Tuning a minibinder against a GNAT acetyltransferase

The target is a GNAT family N-acetyltransferase from Enterobacterales: MPVRLATETDAAALIALDSVAQHEPPRAAQIRTWCGQGICYLAEEQGVVMGYGVLHYHFFGCGFIEMLMIGERYRRRGVGQALIAALKSHCRHPKLFTSTNRSNLPMQRLLLNAGFVASGQIDNLDDGDPERVFFIPAR

The starting design is a 76-residue minibinder: LEDPEHIIVVVKVKRGKLYFFEFYVFKKEDREKAEKLAEEYRKKGLKAEIMTKKEVDKFLDEHGDELLYDLRRRPR

Co-folded model of the target and the binder:
């Protein structure tokens, strides 16, 4: 499954695909920013965008997946695994982290299946639903 | 990452024409809160169940096409 760097011309397709952006304008603005910064990667097949991921280095200097989203029409097609593999491949630091809420069980399962391990918890971001941190060595 | 002392309220919700499942995690000692939440959703006409972590693990494997995969499901 091809994964490539997104540009600003991809932002509209990613906003249309994103599960939150149609109801939350800040997400749409974030997607445009990520595409413009050159840190957004998208999975596509035959011109159809299926998901995206965002990688930066502002987590103690380590690689960090800020965002990972699989379009609801493209579930169970290996999109998540392909995105994670590509983000690992592009990660310039030997350590790659990400995080999500304790309640986000589908995403946690995807991360564990991809080889991430639990690497801590951050309280106080969302009441009653702590942020779980995950880690994988990048090559 | 599983805590066997946790129980999960699983709710089937609709957005547009698609169905997906939402999850709410409780400690085992907070079962009354979990039951109250499940009943609140049932009063709204939605299907809601309480599952153990083991049951949810099986559920996630079986219902992958009805799950949302978004690292950041809500703004912070």
């Amino acid at each position: 499954m091809p994964v490539r760097l997104a540009t600003e011309t991809d932002a509209a397709a990613l906003i249309a695909l994103d599960s939150v952006a149609q109801h939350e304008p800040p997400r749409a603005a974030q997607i445009r920013t990520w595409c413009g910064q050159g840190i957004c990667y998208l999975a596509e097949e035959q011109g159809v965008v299926m998901g995206y991921g965002v990688l930066h280095y502002h987590f103690f200097g380590c690689g960090f997946i800020e965002m990972l989203m699989i379009g609801e029409r493209y579930r169970r097609r290996g999109v998540g695994q392909a995105l994670i593999a590509a983000l690992k491949s592009h990660c310039r630091h030997p350590k790659l982290f990400t995080s999500t809420n304790r309640s986000n069980l589908p995403m946690q399962r995807l991360l564990l299946n991809a080889g991430f391990v639990a690497s801590g918890q951050i309280d106080n971001l969302d009441d009653g639903d702590p942020e779980r941190v995950f880690f994988i060595p990048a090559r | 990452l599983e805590d066997p002392e946790h129980i999960i309220v699983v709710v089937k919700v609709k957005r547009g024409k698609l169905y997906f499942f939402e999850f709410y995690v409780f400690k085992k000692e907070d079962r009354e809160k979990a039951e109250k939440l499940a009943e609140e959703y049932r009063k709204k006409g939605l299907k809601a169940e309480i599952m153990t972590k083991k049951e949810v693990d099986k559920f996630l494997d079986e219902h992958g096409d009805e799950l949302l995969y978004d690292l950041r499901r809500r703004p912070r």

The binder's first two strands and second helix rest against a target helix carrying Leu105, Pro106 and Arg109. Its long C-terminal loop runs along the target strand spanning Ile65 to Ile70 and reaches toward the target's acidic Asp126, Asp129 and Glu131.

Every structure and effect on binding here is computed by a prediction model, not measured. Each mutant is made from, and compared with, the best design so far, called the template. Changed residues are always the binder's.

1. Glu2 to Arg reverses a charge in the N-terminal loop, where the glutamate has no steady contact with the target. The mutant ranks about the same as the template. Arginine finds no partner either, which probably explains the indifference.

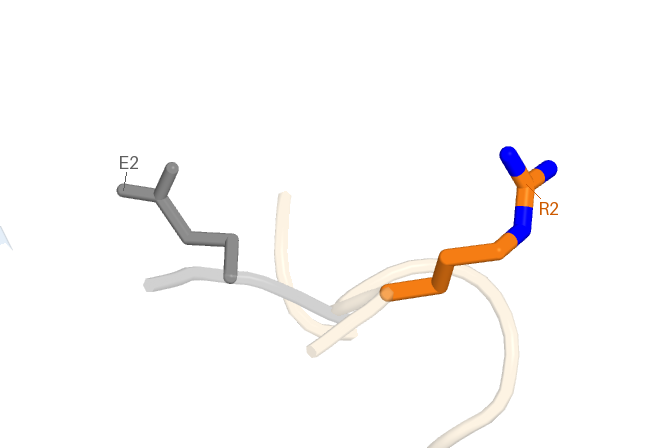
Glu2 to Arg, with the old side chain gray and the new one orange; target residues, blue in close-ups, are too distant to draw here. The close-ups each come from a single predicted structure, whose polar contacts are dashed; the text counts only contacts that most of the models share.

2. Arg72 to Gln and Arg76 to Thr alter the C-terminal loop. Arg72 hydrogen-bonds to the backbone of target Glu66 and Ser99 and pairs with Glu131, while Arg76 pairs with target Asp126 and Glu131. The modelled interaction gets much weaker. Neither new residue can be placed reliably. Losing positive charge beside an acidic patch is a plausible cause, but the changes cannot be separated.

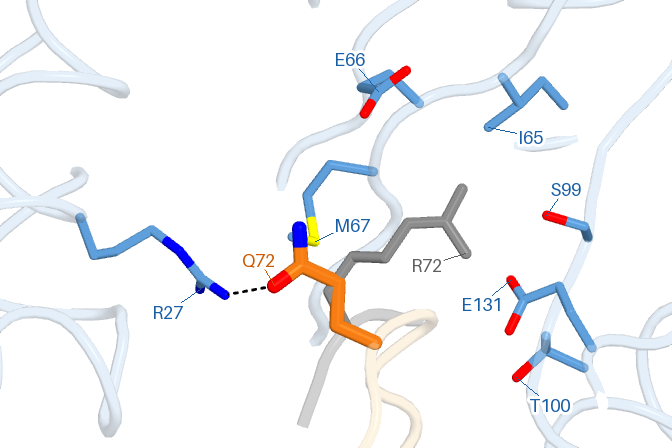
Arg72 to Gln, with target Glu66, Met67, Ser99 and Glu131.

3. Asp57 to Ile replaces a second-helix residue that forms a salt bridge with target Arg109. Predicted binding is essentially unchanged. Isoleucine only grazes that arginine, though a new salt bridge between binder Glu2 and target Arg132 may offset the loss.

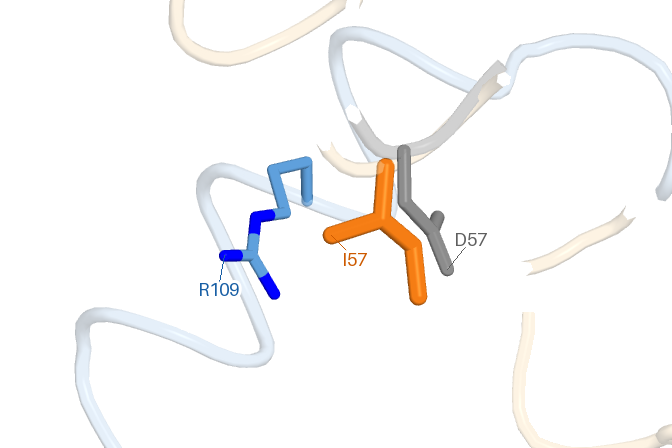
Asp57 to Ile, beside target Arg109.

4. Leu1 to Val shortens the first residue, which lies against target Leu112, Ala118 and Phe134. The ranking hardly moves. Valine keeps only a glancing contact with Leu112, suggesting that this terminal packing contributes little.

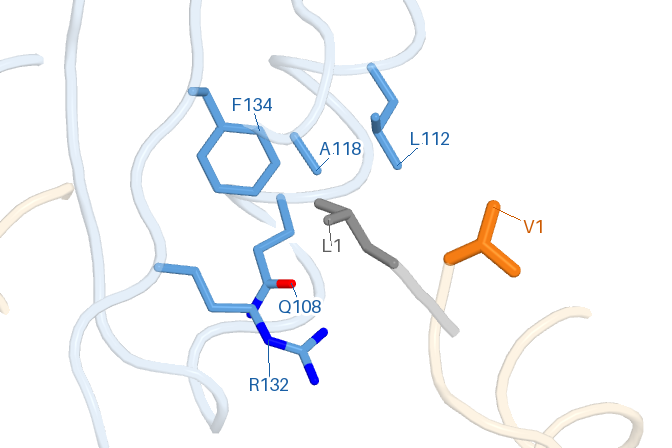
Leu1 to Val, with target Leu112, Ala118, Arg132 and Phe134.

5. Lys53 to Tyr changes a second-helix position with no lasting target contact. This mutant is predicted to bind better and becomes the template. The ring settles against target Leu105, probably extending the nonpolar cover around it. Elsewhere, binder His6 gains a hydrogen bond to target Arg102.

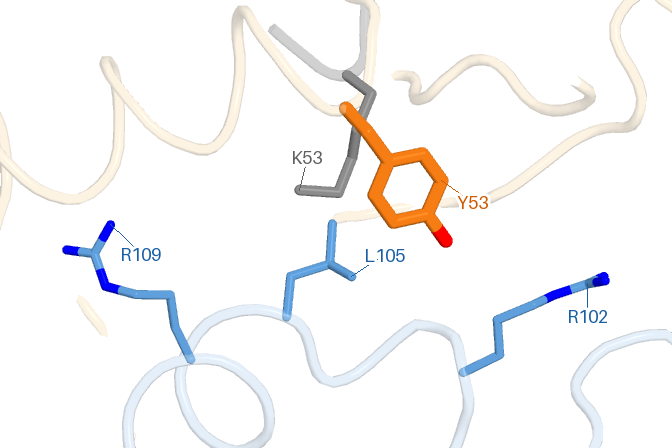
Lys53 to Tyr, with target Arg102, Leu105 and Arg109.

6. Phe23 to Val swaps out a second-strand ring that sits on target Leu105 and Pro106. The mutant ranks far worse. Valine touches target Ser103 and Leu105 but misses Pro106, and binder Tyr69 loses contact with target Leu110. The small side chain probably cannot fill the space against the target helix.

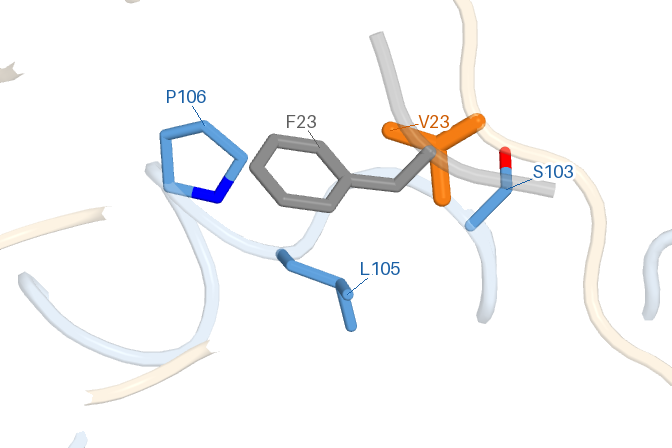
Phe23 to Val, with target Ser103, Leu105 and Pro106.

7. Tyr69 to Ser changes a loop residue nestled among target Ile70, Arg75, Pro106, Met107 and Leu110. The modelled interaction becomes far weaker. The backbone hydrogen bond to target Ile70 survives, but all the side-chain packing goes, so backbone pairing alone seems insufficient here.

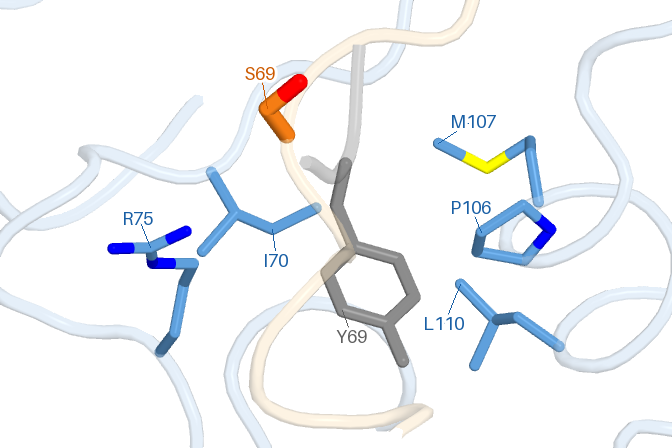
Tyr69 to Ser, with target Ile70, Arg75, Pro106, Met107 and Leu110.

8. Glu66 to Gly comes with Leu71 to Phe. Binder Glu66 only brushes target Arg75, whereas Leu71 sits in a pocket of target Ile65, Met67, Leu68, Thr100 and Met107. The pair is predicted to bind much worse. Phenylalanine stays in the pocket but loses the packing and backbone hydrogen bond with Thr100, while glycine gains a backbone bond to Arg75. The ring may be too bulky, although glycine's flexibility could also cost something.

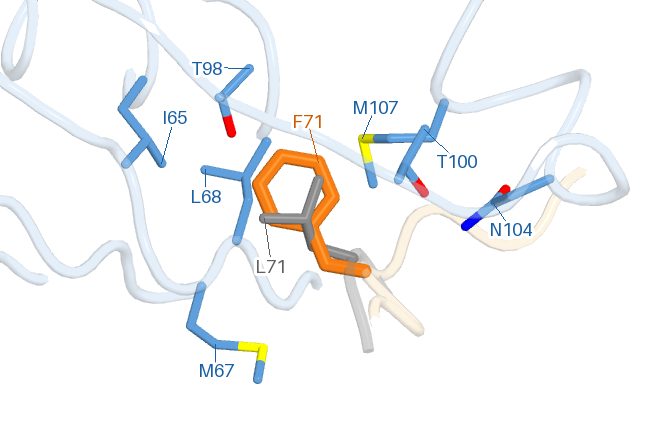
Leu71 to Phe, with target Ile65, Met67, Leu68, Thr100 and Met107.

9. Tyr53 to Met replaces the ring lying against target Leu105. The result is roughly a tie, and the template keeps tyrosine. Methionine reaches the same leucine, suggesting that nonpolar contact matters more here than aromaticity.

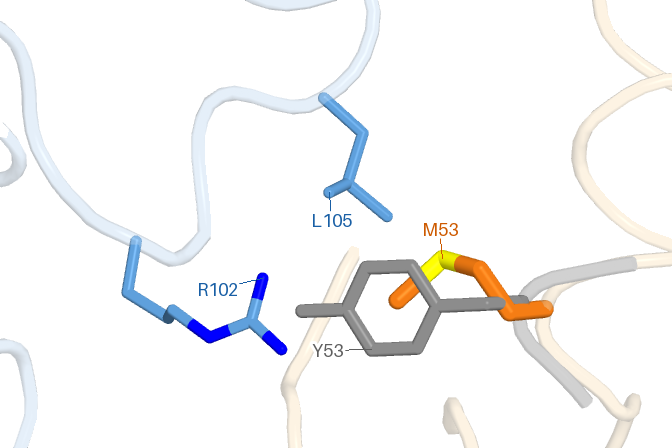
Tyr53 to Met, with target Arg102 and Leu105.

10. Arg73 to Thr changes a loop residue that hydrogen-bonds to target Ser103, touches Asn104 and pairs with Asp129. The modelled interaction holds about steady. Threonine only skims target Val20, Arg27 and Asn104, so the arginine's polar contacts appear dispensable.

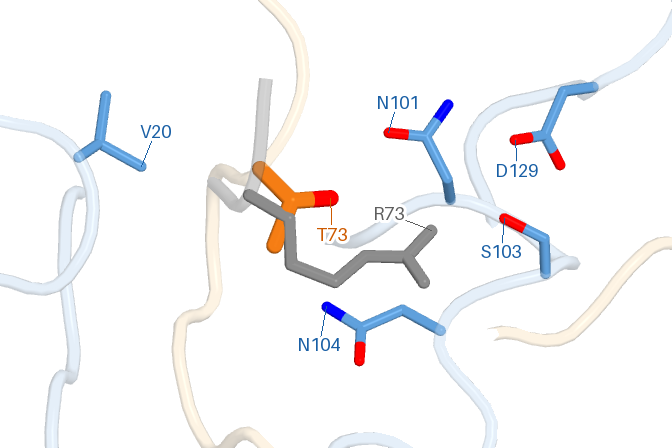
Arg73 to Thr, with target Val20, Ser103, Asn104 and Asp129.

11. Phe23 to Leu is combined with Glu62 to Asn. The ring covers target Leu105 and Pro106, and the second-helix glutamate just reaches target Arg76. This mutant ranks far below the template. Leucine keeps both partners and asparagine has none, so the contacts explain little. A need for the flat ring would fit the valine result too, but neither change is isolated.

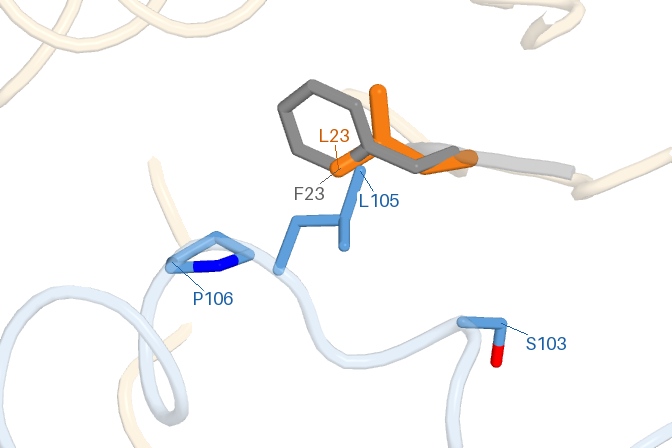
Phe23 to Leu, with target Ser103, Leu105 and Pro106.

12. Leu71 to His puts a polar ring where leucine meets target Ile65, Met67, Leu68, Thr100 and Met107. The mutant is predicted to bind worse. Histidine keeps the backbone bonds, hydrogen-bonds to target Thr98 and reaches Leu111, but no longer packs against Ile65 or Thr100. This largely nonpolar pocket probably prefers leucine's shape and greasiness.

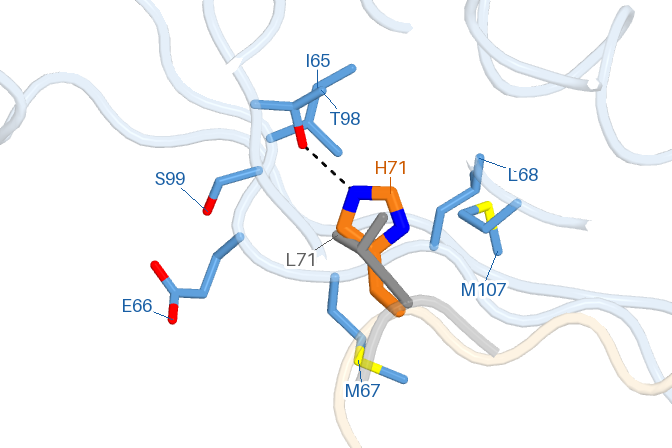
Leu71 to His, with target Ile65, Met67, Leu68, Thr98 and Met107.

13. His63 to Trp accompanies Arg72 to Thr. His63, in the second helix, grazes target Arg76, while Arg72 engages target Glu66, Met67, Ser99 and Glu131. The modelled interaction weakens sharply. Tryptophan makes no steady contact, and threonine merely brushes target Asn101 and Asn104. Losing the arginine's network is the likelier cause, though tryptophan may contribute.

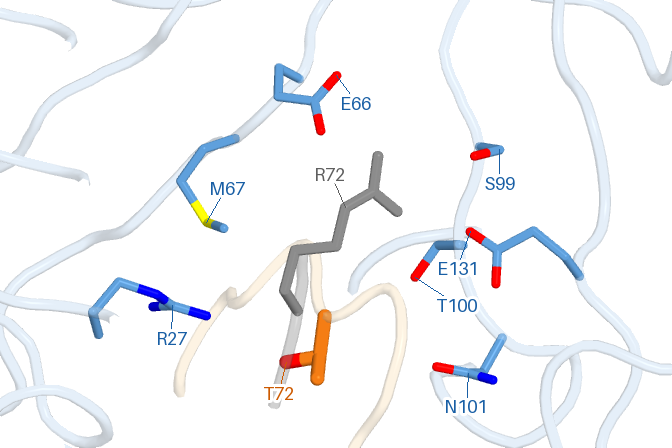
Arg72 to Thr, with target Glu66, Met67, Ser99, Asn101 and Glu131.

14. Ile8 to Val and Tyr24 to Arg alter the first and second strands. Ile8 touches target Leu105, and Tyr24 has no regular partner on the target. The mutant ranks better, so both changes enter the template. Valine still touches Leu105 and arginine makes no steady contact, leaving the gain unexplained and its source unassigned.

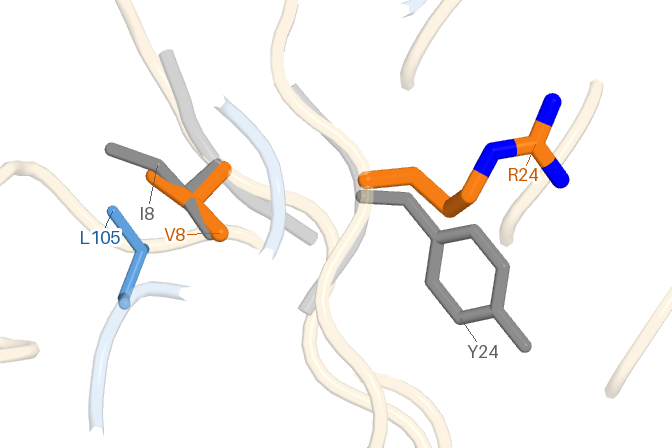
Ile8 to Val and Tyr24 to Arg, with target Leu105.

15. Arg74 to Tyr and Arg76 to Ser replace loop residues that form salt bridges, the first with target Asp129 and the second with target Asp126 and Glu131. Predicted binding stays about level. Neither new residue holds on to the target, so these bridges seem optional. That points toward Arg72 as the costly loss in mutant 2.

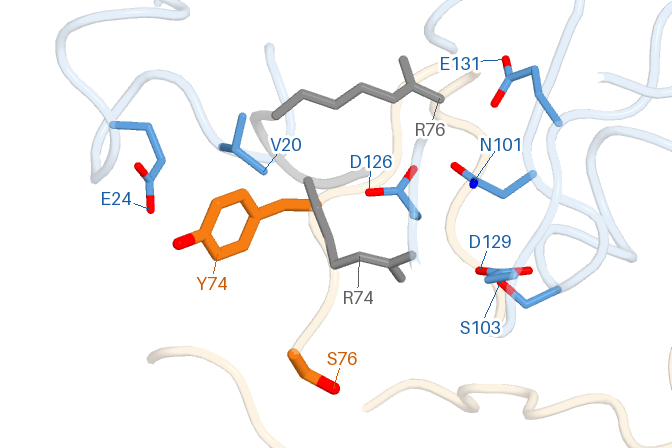
Arg74 to Tyr and Arg76 to Ser, with target Asp126, Asp129 and Glu131.

16. Asp57 to Gln neutralizes a residue that meets target Arg109 through both a salt bridge and a backbone hydrogen bond. The mutant ranks alongside the template. Only the backbone bond remains, and as with isoleucine, the charge appears unnecessary.

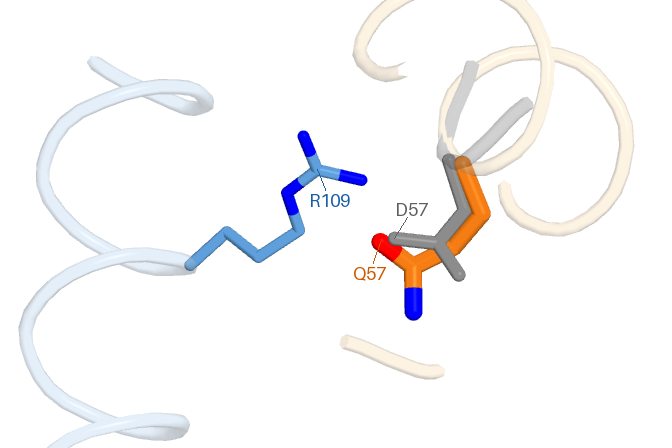
Asp57 to Gln, beside target Arg109.

17. Leu67 to Asp is paired with Arg76 to Asn. Leu67 rests on target Pro106 and bonds through its backbone to Arg75, while binder Arg76 pairs with target Asp126 and Glu131. The mutant is predicted to bind far worse. Aspartate stays against Pro106 but loses the backbone bond, and asparagine has no steady partner. Since position 76 has tolerated serine, placing a charge against nonpolar proline is the likelier problem.

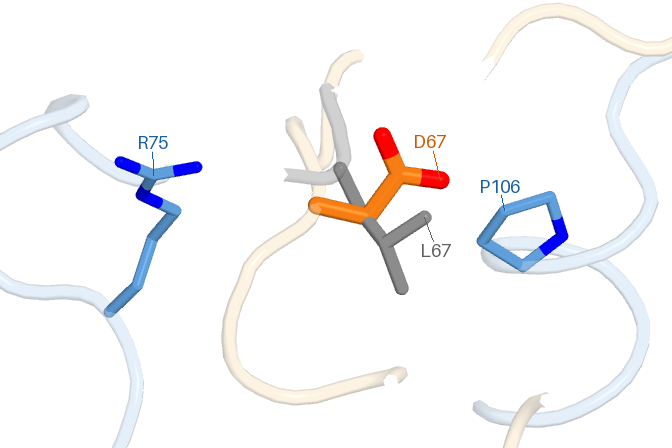
Leu67 to Asp, with target Arg75 and Pro106.

18. Arg73 to Tyr replaces the side chain contacting target Ser103, Asn104 and Asp129. The modelled interaction gets stronger, making this mutant the template. Tyrosine itself makes only light contacts, so the benefit may come from the loop resettling. Binder Leu18 and Leu68 now touch target Ser19, binder Leu71 gains a backbone bond to target Asn104, and binder Arg74 leaves target Asp129.

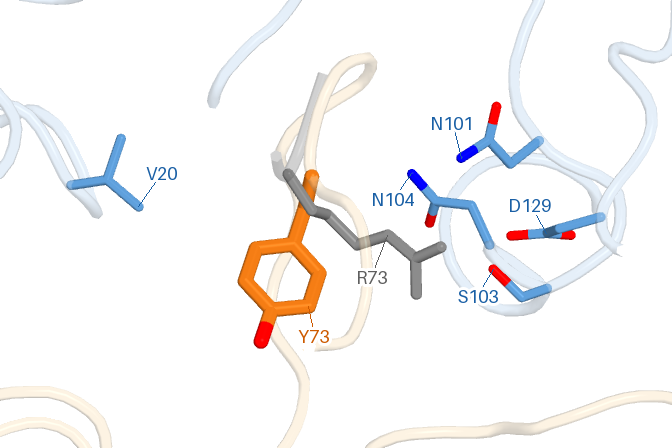
Arg73 to Tyr, with target Val20, Asn101, Ser103, Asn104 and Asp129.

19. Asp70 to Glu comes with Arg74 to Asn. Asp70 bonds to target Ser19 and Arg27, close to the like-charged Asp18, and Arg74 now engages target Asn101, Asp126 and Glu131. This mutant ranks worse. Glutamate keeps the aspartate's contacts and adds target Val20, whereas asparagine scarcely reaches Asp126. Either the longer acid or the lost salt bridges could be responsible.

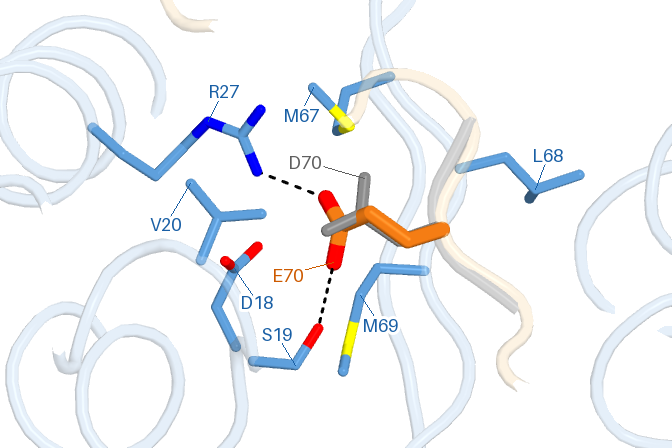
Asp70 to Glu, with target Asp18, Ser19, Val20, Arg27 and Met69.

The best design carries Ile8 to Val, Tyr24 to Arg, Lys53 to Tyr and Arg73 to Tyr, and is predicted to bind far better than the start: LEDPEHIVVVVKVKRGKLYFFEFRVFKKEDREKAEKLAEEYRKKGLKAEIMTYKEVDKFLDEHGDELLYDLRYRPR

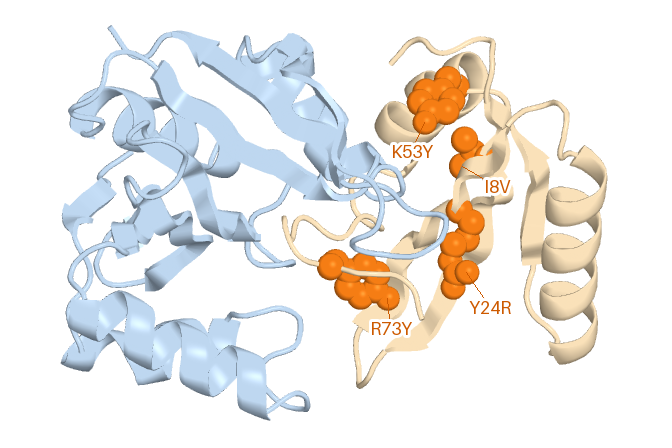
The final complex, with the target pale blue, the binder pale orange and side chains that differ from the start as orange spheres.

The predictions favor a binder that grips this target in two places. One grip is the C-terminal loop, whose backbone pairs with the target strand. It does best with a large ring at Tyr69, an aliphatic side chain at Leu71 and, judging from paired changes, a nonpolar Leu67 and a long, positive Arg72 reaching target Glu131. Tyrosine is preferred at position 73, and alongside it Asp70 and Arg74 are best kept together.

The other grip is a nonpolar cover over target Leu105 and Pro106, built around binder Phe23 and extended by tyrosine or methionine at position 53. Binder Val8 and Arg24 are favored as a pair, while positions 1, 2, 57 and 76 look tolerant.

The predictions argue against shrinking binder Phe23 or Tyr69 and against putting a ring at position 71. Less directly, they also discourage shortening Arg72 or placing an acid at position 67. Several peripheral salt bridges can go at little predicted cost, so fitting the nonpolar surfaces and preserving the Arg72 network come first.